# Variants of a minibinder against a Bacteroides sigma factor

The target is an RNA polymerase sigma-70 factor, expansion family 1, from Bacteroides.

Target sequence: MLKKLLYENTFNQIFTQHYTRLYLYAYHLTNDAEASRDIVSDVFAKLWEDIKHIKQENVSGYLTTTVRNRCIDHFRHQQVEIQYTKEYFAEVDTFYTDYTEAMRQDILISKMLDKLPAMTRHILEECYLARKTYQQVADEMNISPNTVKKHISKSLKMLKELFGSEKDLPNGPDFTTETYII

Starting binder, the first template: MDEEKLNKMKDEYAAAKKAARAELKKLKEEAGEDEDGNMEVIMFDFKSFVKLTRMFFKILMYAISN

A model of the two together, with the target as the first chain:
Amino acid sequence: MLKKLLYENTFNQIFTQHYTRLYLYAYHLTNDAEASRDIVSDVFAKLWEDIKHIKQENVSGYLTTTVRNRCIDHFRHQQVEIQYTKEYFAEVDTFYTDYTEAMRQDILISKMLDKLPAMTRHILEECYLARKTYQQVADEMNISPNTVKKHISKSLKMLKELFGSEKDLPNGPDFTTETYII
Amino acid sequence: MDEEKLNKMKDEYAAAKKAARAELKKLKEEAGEDEDGNMEVIMFDFKSFVKLTRMFFKILMYAISN
């Protein structure tokens, strides 16, 4: 009973983590929403049968490969063999590799900005992402534009000292939250 | 650090974000009540996330790597 609850928690984490990206991956390949739901559902049903033997370090690649193979089988029952080459599948795989990297980058950005004092982080985000002038931010926060500039300089200095090379970035594989779902 | 290049990167990010928000709003209006299941909305939102996240990461790493 306790082992079943552990496997259920593991499965639910993997499902929540991967369902949306695998569905989008299958949809990109098949251009068929119903087929994509069926393919991904079948892949997760198979994962549940195998859950006791799954090594989590490999699960993302296993799921993506299994979905791709099911999509290829789907195409064999339709007129898709002429239009789909290894080059096309490599293009789609590159796109979903880019998604995985973007998720890691988003998590890294959040962890980096969490090292900044809240006021300093807010000012950096308003100036860099919202593209507000120092004066606009100063007016909104009732501080001087020179104070806004000092917060920007401080934020960049702190981030450079803590994360100035990619080696210094938080370890992506050690993220307990590496499994964010969009 | 080349401030002109950094400012250009920030301007490009702001423009891309504004354009993505406008297009996403348009796609959601066309989808109506089924926006959560509408594939065009979902795919655009996904592509926008990838593009915008990469652009912001490049801005941040450029700003701190000089």

All structures and changes in binding described here are computed predictions, not measurements.

## 1. F49D and I64R

Q: What happens when F49D and I64R put two charges into the binder's second helix?

A: The pair is predicted to be strongly deleterious, so the template stays. Binder Phe49 lies against target Tyr99, Ala102, Met103 and Asp106, and binder Ile64 against target Leu159, Lys160 and Phe163. The variant cannot be placed reliably. Each charge probably suffers in a largely nonpolar patch beside a like charge, though their effects cannot be separated.

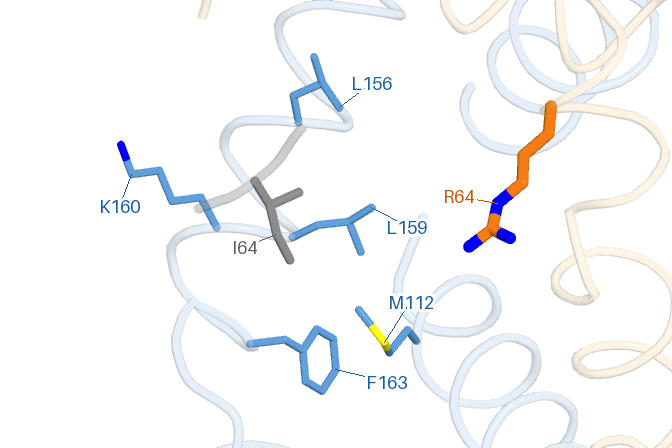
I64R laid onto the template's pose near target Leu159, Lys160 and Phe163, with the old side chain gray, the new one orange and target residues blue. Here and below, any dashes link polar atoms that lie close in one sampled model; the description keeps to bonds found in a majority of the models.

## 2. F49L

Q: How does F49L fare, keeping this binder position nonpolar?

A: Predicted affinity is lower, and Phe49 stays. The model leaves the variant's position uncertain. Leucine may be too small to cover the target surface from Tyr99 to Asp106 as the ring does.

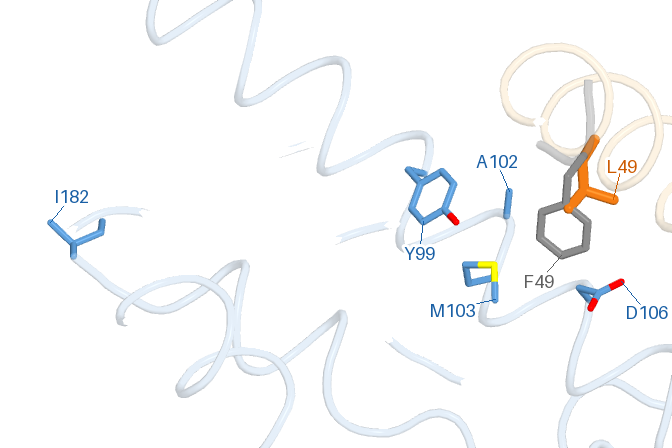
F49L beside target Tyr99, Ala102, Met103 and Asp106.

## 3. V50E

Q: What does V50E do, one step along the binder's helix?

A: It is expected to hurt and is dropped. Binder Val50 touches target Asp98, Tyr99 and Ala102. No dependable complex emerges for glutamate, but it would plausibly trade a compact nonpolar contact for repulsion from target Asp98.

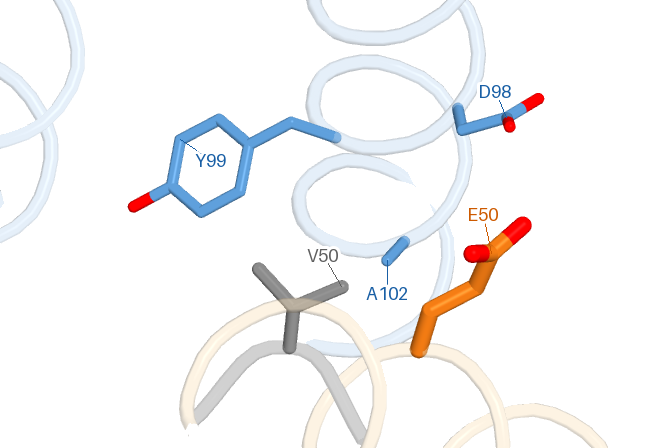
V50E beside target Asp98, Tyr99 and Ala102.

## 4. D11L

Q: What is the effect of D11L in the binder's first helix?

A: It is predicted to be neutral, and the template is unchanged. Binder Asp11 forms a salt bridge with target Arg131, whereas leucine simply rests against it. Binder Lys10 also loses its contact with that arginine, separating two positive charges. These gains and losses may cancel.

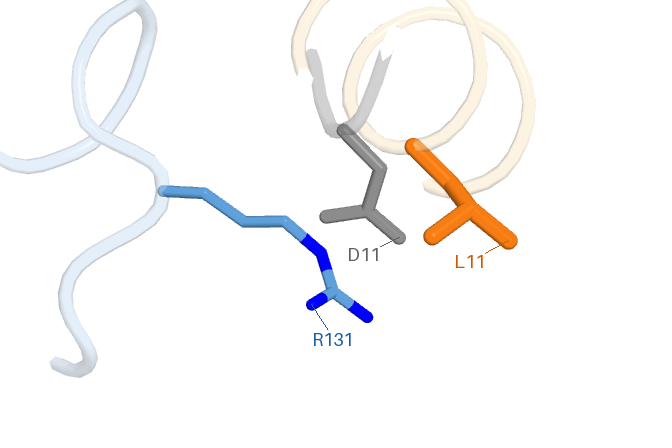
D11L beside target Arg131.

## 5. K10M and T53W

Q: How does the binder respond to K10M in its first helix and T53W in its second?

A: It is much less likely to bind, by the model, and neither mutation is kept. Binder Lys10 meets target Tyr128 and Arg131, while binder Thr53 sits against target Ala102, Gln105 and Asp106. Tryptophan may be too bulky for the threonine's space, but with two mutations and no trustworthy structure, that remains an inference.

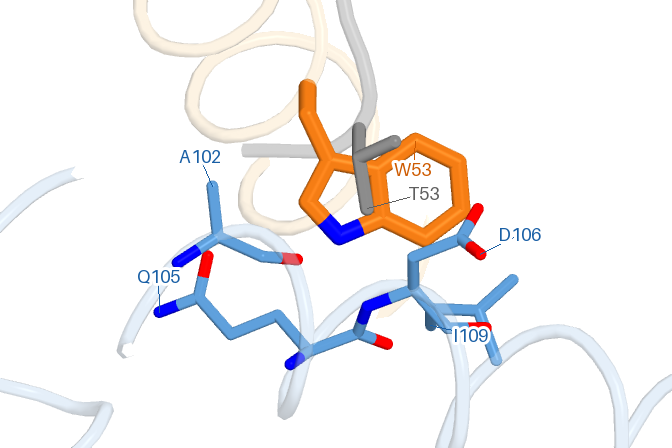
T53W beside target Ala102, Gln105, Asp106 and Ile109.

## 6. V50L and A63S

Q: What follows from V50L and A63S, both in the binder's second helix?

A: Predicted affinity falls, and the template stands. Leucine adds bulk where binder Val50 meets target Asp98, Tyr99 and Ala102. Serine adds polarity where binder Ala63 only grazes target Tyr128 and Leu156. The variant's placement is uncertain, and either mutation could contribute.

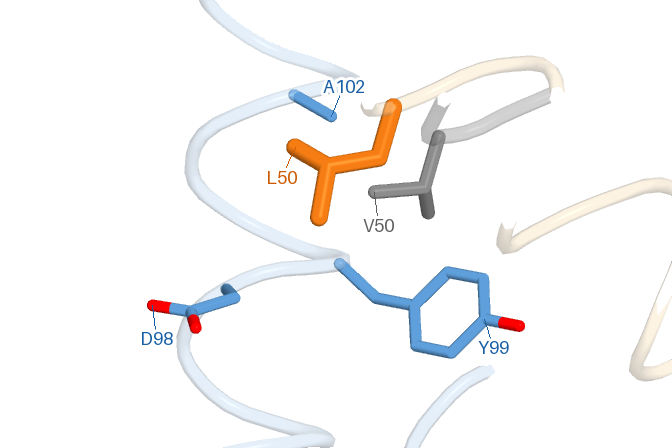
V50L beside target Asp98, Tyr99 and Ala102.

## 7. Y13D and F56W

Q: What do Y13D and F56W, one in each binder helix, do together?

A: They are expected to hurt greatly and are discarded. Binder Tyr13 and Phe56 both touch target Leu129, and the phenylalanine also reaches target Ile109 and Leu113. The model finds no convincing arrangement for the variant. A charge beside this nonpolar patch, a larger ring within it, or both may be responsible.

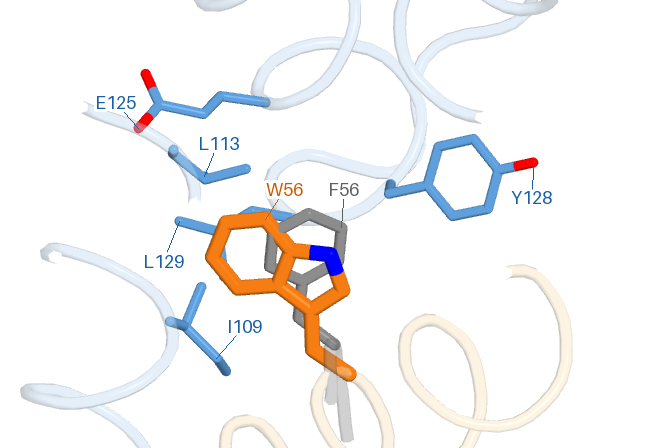
F56W among target Ile109, Leu113, Tyr128 and Leu129.

## 8. L6N and F57I

Q: How does L6N in the binder's first helix combine with F57I in its second?

A: Predicted affinity is far lower, so the template remains. Binder Leu6 leans on target Tyr128, and binder Phe57 on target Gln105 and Ile109. The new contacts cannot be read reliably, but a polar amide and the loss of a ring could each weaken nonpolar packing.

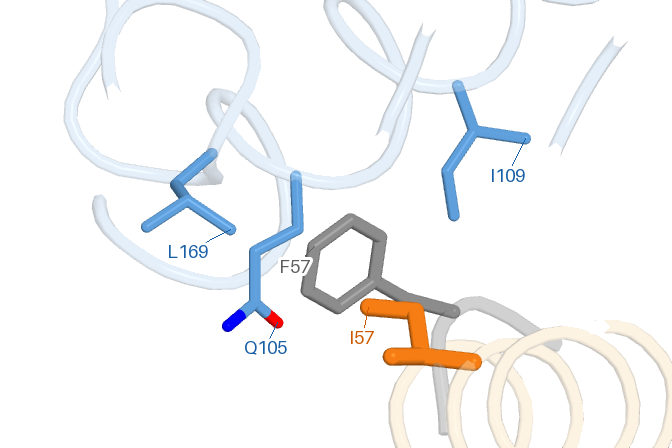
F57I near target Gln105, Ile109 and Leu169.

## 9. V50L

Q: What does the binder mutation V50L do alone?

A: It is predicted to be deleterious, and Val50 stays. Leucine still touches target Tyr99 and Ala102 but loses target Asp98, and binder Phe49 loses target Tyr99. The longer side chain seems to disturb its neighbour's fit. V50L could therefore explain variant 6 without any effect from A63S.

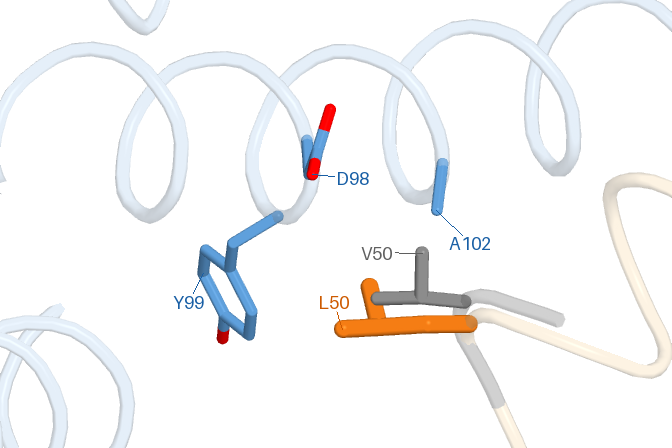
V50L with target Asp98, Tyr99 and Ala102.

## 10. F57S and I59H

Q: What comes of F57S and I59H, two polar replacements in the binder's second helix?

A: The model makes this variant much less likely to bind, and it is set aside. Binder Phe57 covers target Gln105 and Ile109, and binder Ile59 meets target Tyr128. Lost nonpolar contact is a plausible cause, although the complex is too uncertain to show it and neither mutation is isolated.

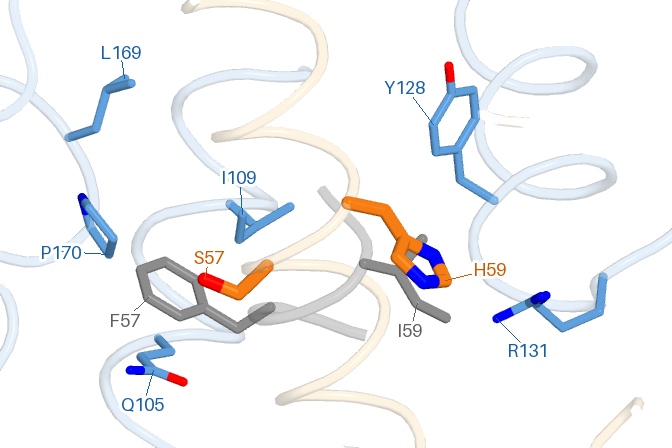
F57S and I59H near target Gln105, Ile109, Tyr128 and Arg131.

## 11. F56I

Q: What comes of F56I in the binder's second helix?

A: It is predicted to be strongly beneficial, and this variant becomes the template. Binder Phe56 touches target Ile109, Leu113 and Leu129, while isoleucine keeps only Ile109 and Leu129. The contacts alone do not explain the gain. Perhaps the ring crowds this nonpolar patch and a compact side chain lets the helix settle, which would also fit the result of the variant carrying F56W.

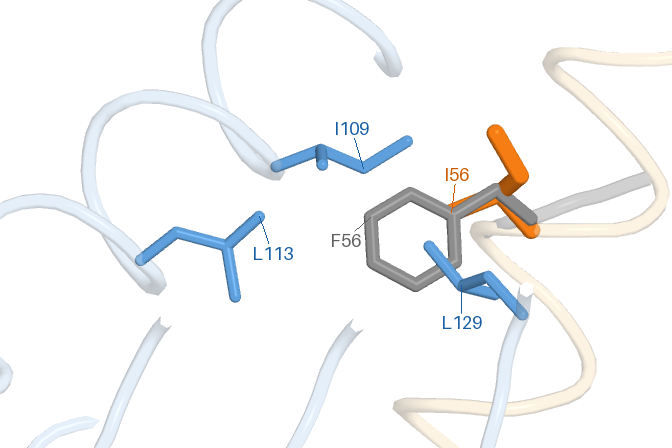
F56I among target Ile109, Leu113 and Leu129.

## 12. M61E

Q: With Ile56 in the template, what does M61E do near the end of the binder's second helix?

A: Predicted affinity is lower, and Met61 stays. The methionine lies against target Met112, whereas glutamate meets target Phe163. Binder Met43 and Phe57 gain contacts with target Tyr27 and Phe163 respectively, but binder Phe49 loses target Tyr99 and Ala102. A charge in nonpolar surroundings may shift the helix at the expense of that ring.

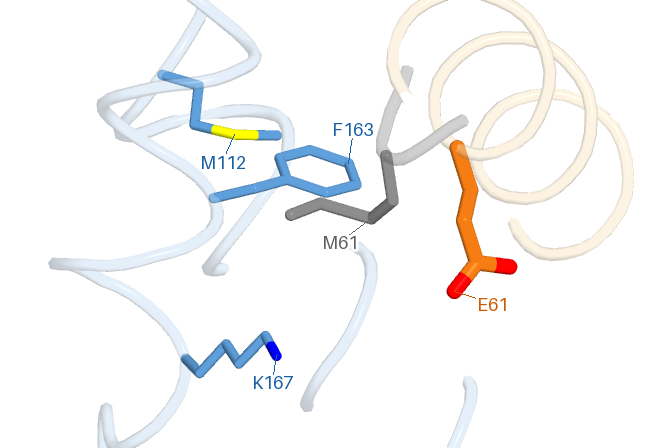
M61E near target Met112, Phe163 and Lys167.

## 13. F57W

Q: How does enlarging a binder ring with F57W affect the prediction?

A: It is predicted to be neutral, so the template stays. Binder Phe57 now touches target Gln105, Leu108 and Ile109. Tryptophan preserves these contacts and adds target Leu169. There appears to be room for a larger ring, but the extra contact brings no clear advantage.

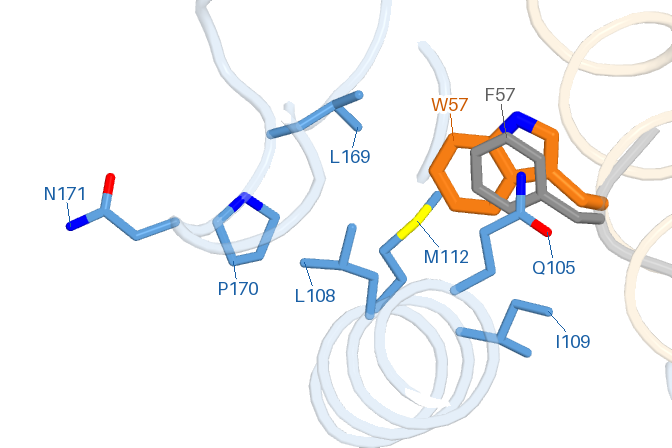
F57W beside target Gln105, Leu108, Ile109 and Leu169.

## 14. F57Y

Q: What about F57Y, which adds a hydroxyl to the same ring?

A: Predicted affinity is about the same, and Phe57 is retained. Tyrosine also meets target Gln105, Leu108 and Ile109. Elsewhere, binder Met43 gains target Tyr27 and binder Phe46 loses target Phe95. All three aromatic side chains seem to serve similarly here.

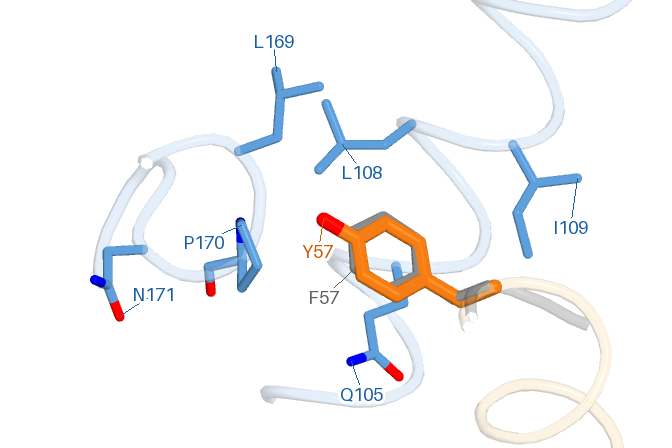
F57Y beside target Gln105, Leu108 and Ile109.

## 15. M39I and I56F

Q: What happens with M39I and I56F in the binder's second helix?

A: The pair is expected to hurt badly, and the template is kept. Binder residue 39 touches target Tyr27 as either methionine or isoleucine. Binder Phe56 regains target Leu113 alongside Ile109 and Leu129, and binder Met61 picks up target Leu169. Since I56F reverses the mutation isolated in variant 11, it is the likely main cause despite the added contacts. The share of M39I is unknown.

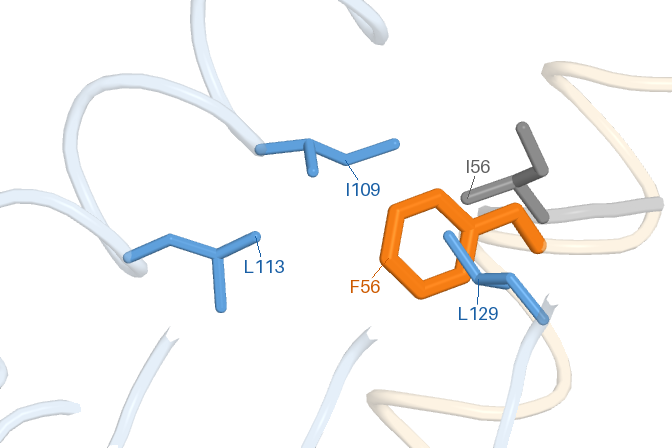
I56F among target Ile109, Leu113 and Leu129.

## 16. F46A and F49Y

Q: What happens when F46A and F49Y alter two binder rings about a helical turn apart?

A: The pair is expected to help, and both mutations join Ile56 in the template. Binder Tyr49 keeps the contacts with target Tyr99, Ala102, Met103 and Asp106, and adds a hydrogen bond to that aspartate. Binder Ala46 still meets target Phe95 and Tyr99 but no longer reaches target Leu24. Binder Met39 and Val50 gain target Asn31 and Phe95 respectively. The hydrogen bond, an easier fit around alanine, or both could explain the gain.

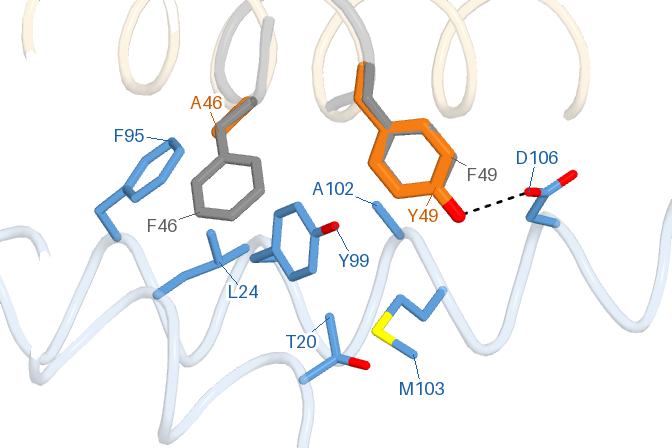
F46A and F49Y near target Leu24, Phe95, Tyr99, Met103 and Asp106.

## 17. E4K

Q: What does the charge reversal E4K do in the binder's first helix?

A: It is predicted to be neutral and is not carried forward. Neither glutamate nor lysine makes a lasting contact with the target, which probably explains why the charge matters little.

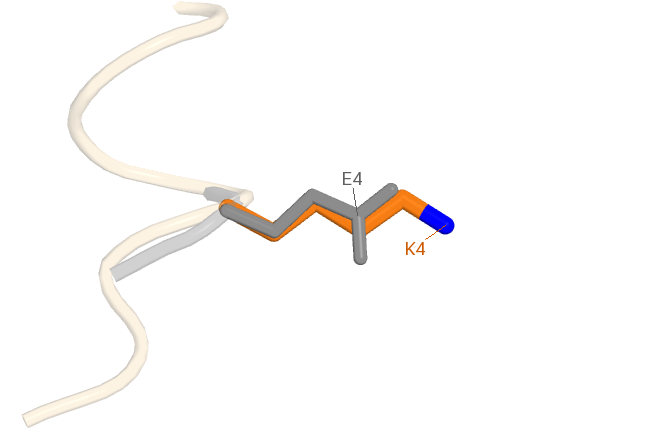
E4K, with no target residue close enough to be drawn.

## 18. K10M and K47M

Q: How do K10M and K47M, replacing a lysine in each binder helix, fare?

A: Predicted affinity is essentially unchanged, and so is the template. Binder Met10 keeps the contacts with target Tyr128 and Arg131 while removing a positive charge beside that arginine. Binder Met47 touches target Phe95 as the lysine does. Both sites may mainly use the nonpolar length of the side chain. This tolerance also points to T53W as the likelier problem in variant 5, though the templates differ.

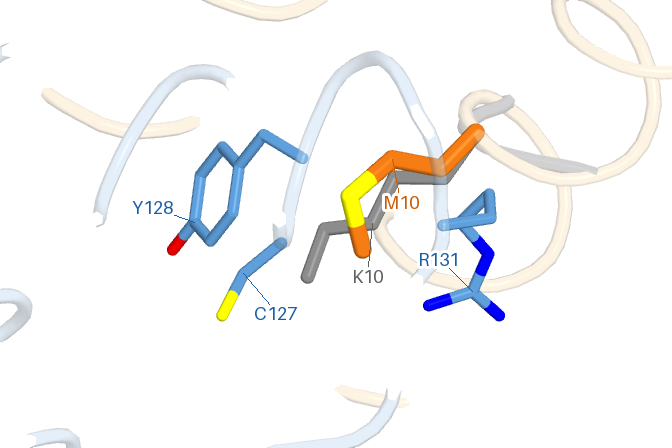
K10M near target Cys127, Tyr128 and Arg131.

## The resulting design and what the target wants

Variant 16 ranks best. It carries F46A, F49Y and F56I, its interface is modelled with confidence, and its predicted affinity is far higher than that of the starting binder.

Final sequence: MDEEKLNKMKDEYAAAKKAARAELKKLKEEAGEDEDGNMEVIMFDAKSYVKLTRMIFKILMYAISN

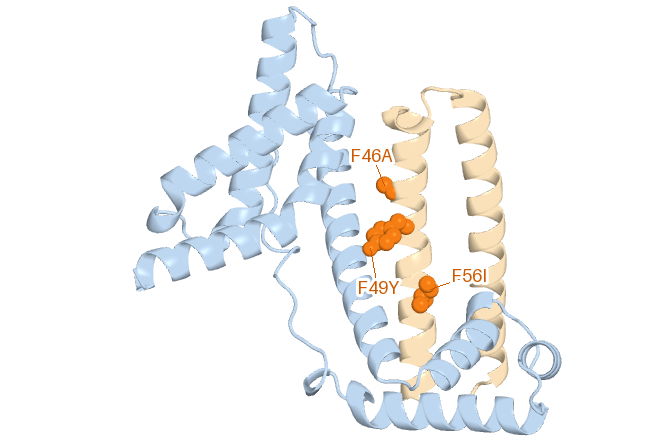
The whole final complex, with the target pale blue, the binder pale orange and the side chains that differ from the start as orange spheres.

The predictions favor an interface carried mainly by the binder's second helix. The clearest preference is at binder position 56, for isoleucine over phenylalanine against target Ile109 and Leu129. Binder position 49 favors a ring, and tyrosine, hydrogen-bonded to target Asp106, does best when tested together with binder Ala46. Binder position 50 prefers valine to leucine or glutamate, while position 57 accepts phenylalanine, tyrosine or tryptophan. Binder positions 4, 10, 11 and 47 tolerate replacement in at least one variant each.

The predictions disfavor glutamate in place of binder Met61. On the weaker evidence of paired mutations, they also argue against tryptophan at binder positions 53 and 56, and against polar or charged replacements at 6, 13, 57, 59 and 64 or aspartate at 49. Overall, they favor mostly nonpolar side chains sized to their sites over added bulk or extra contacts.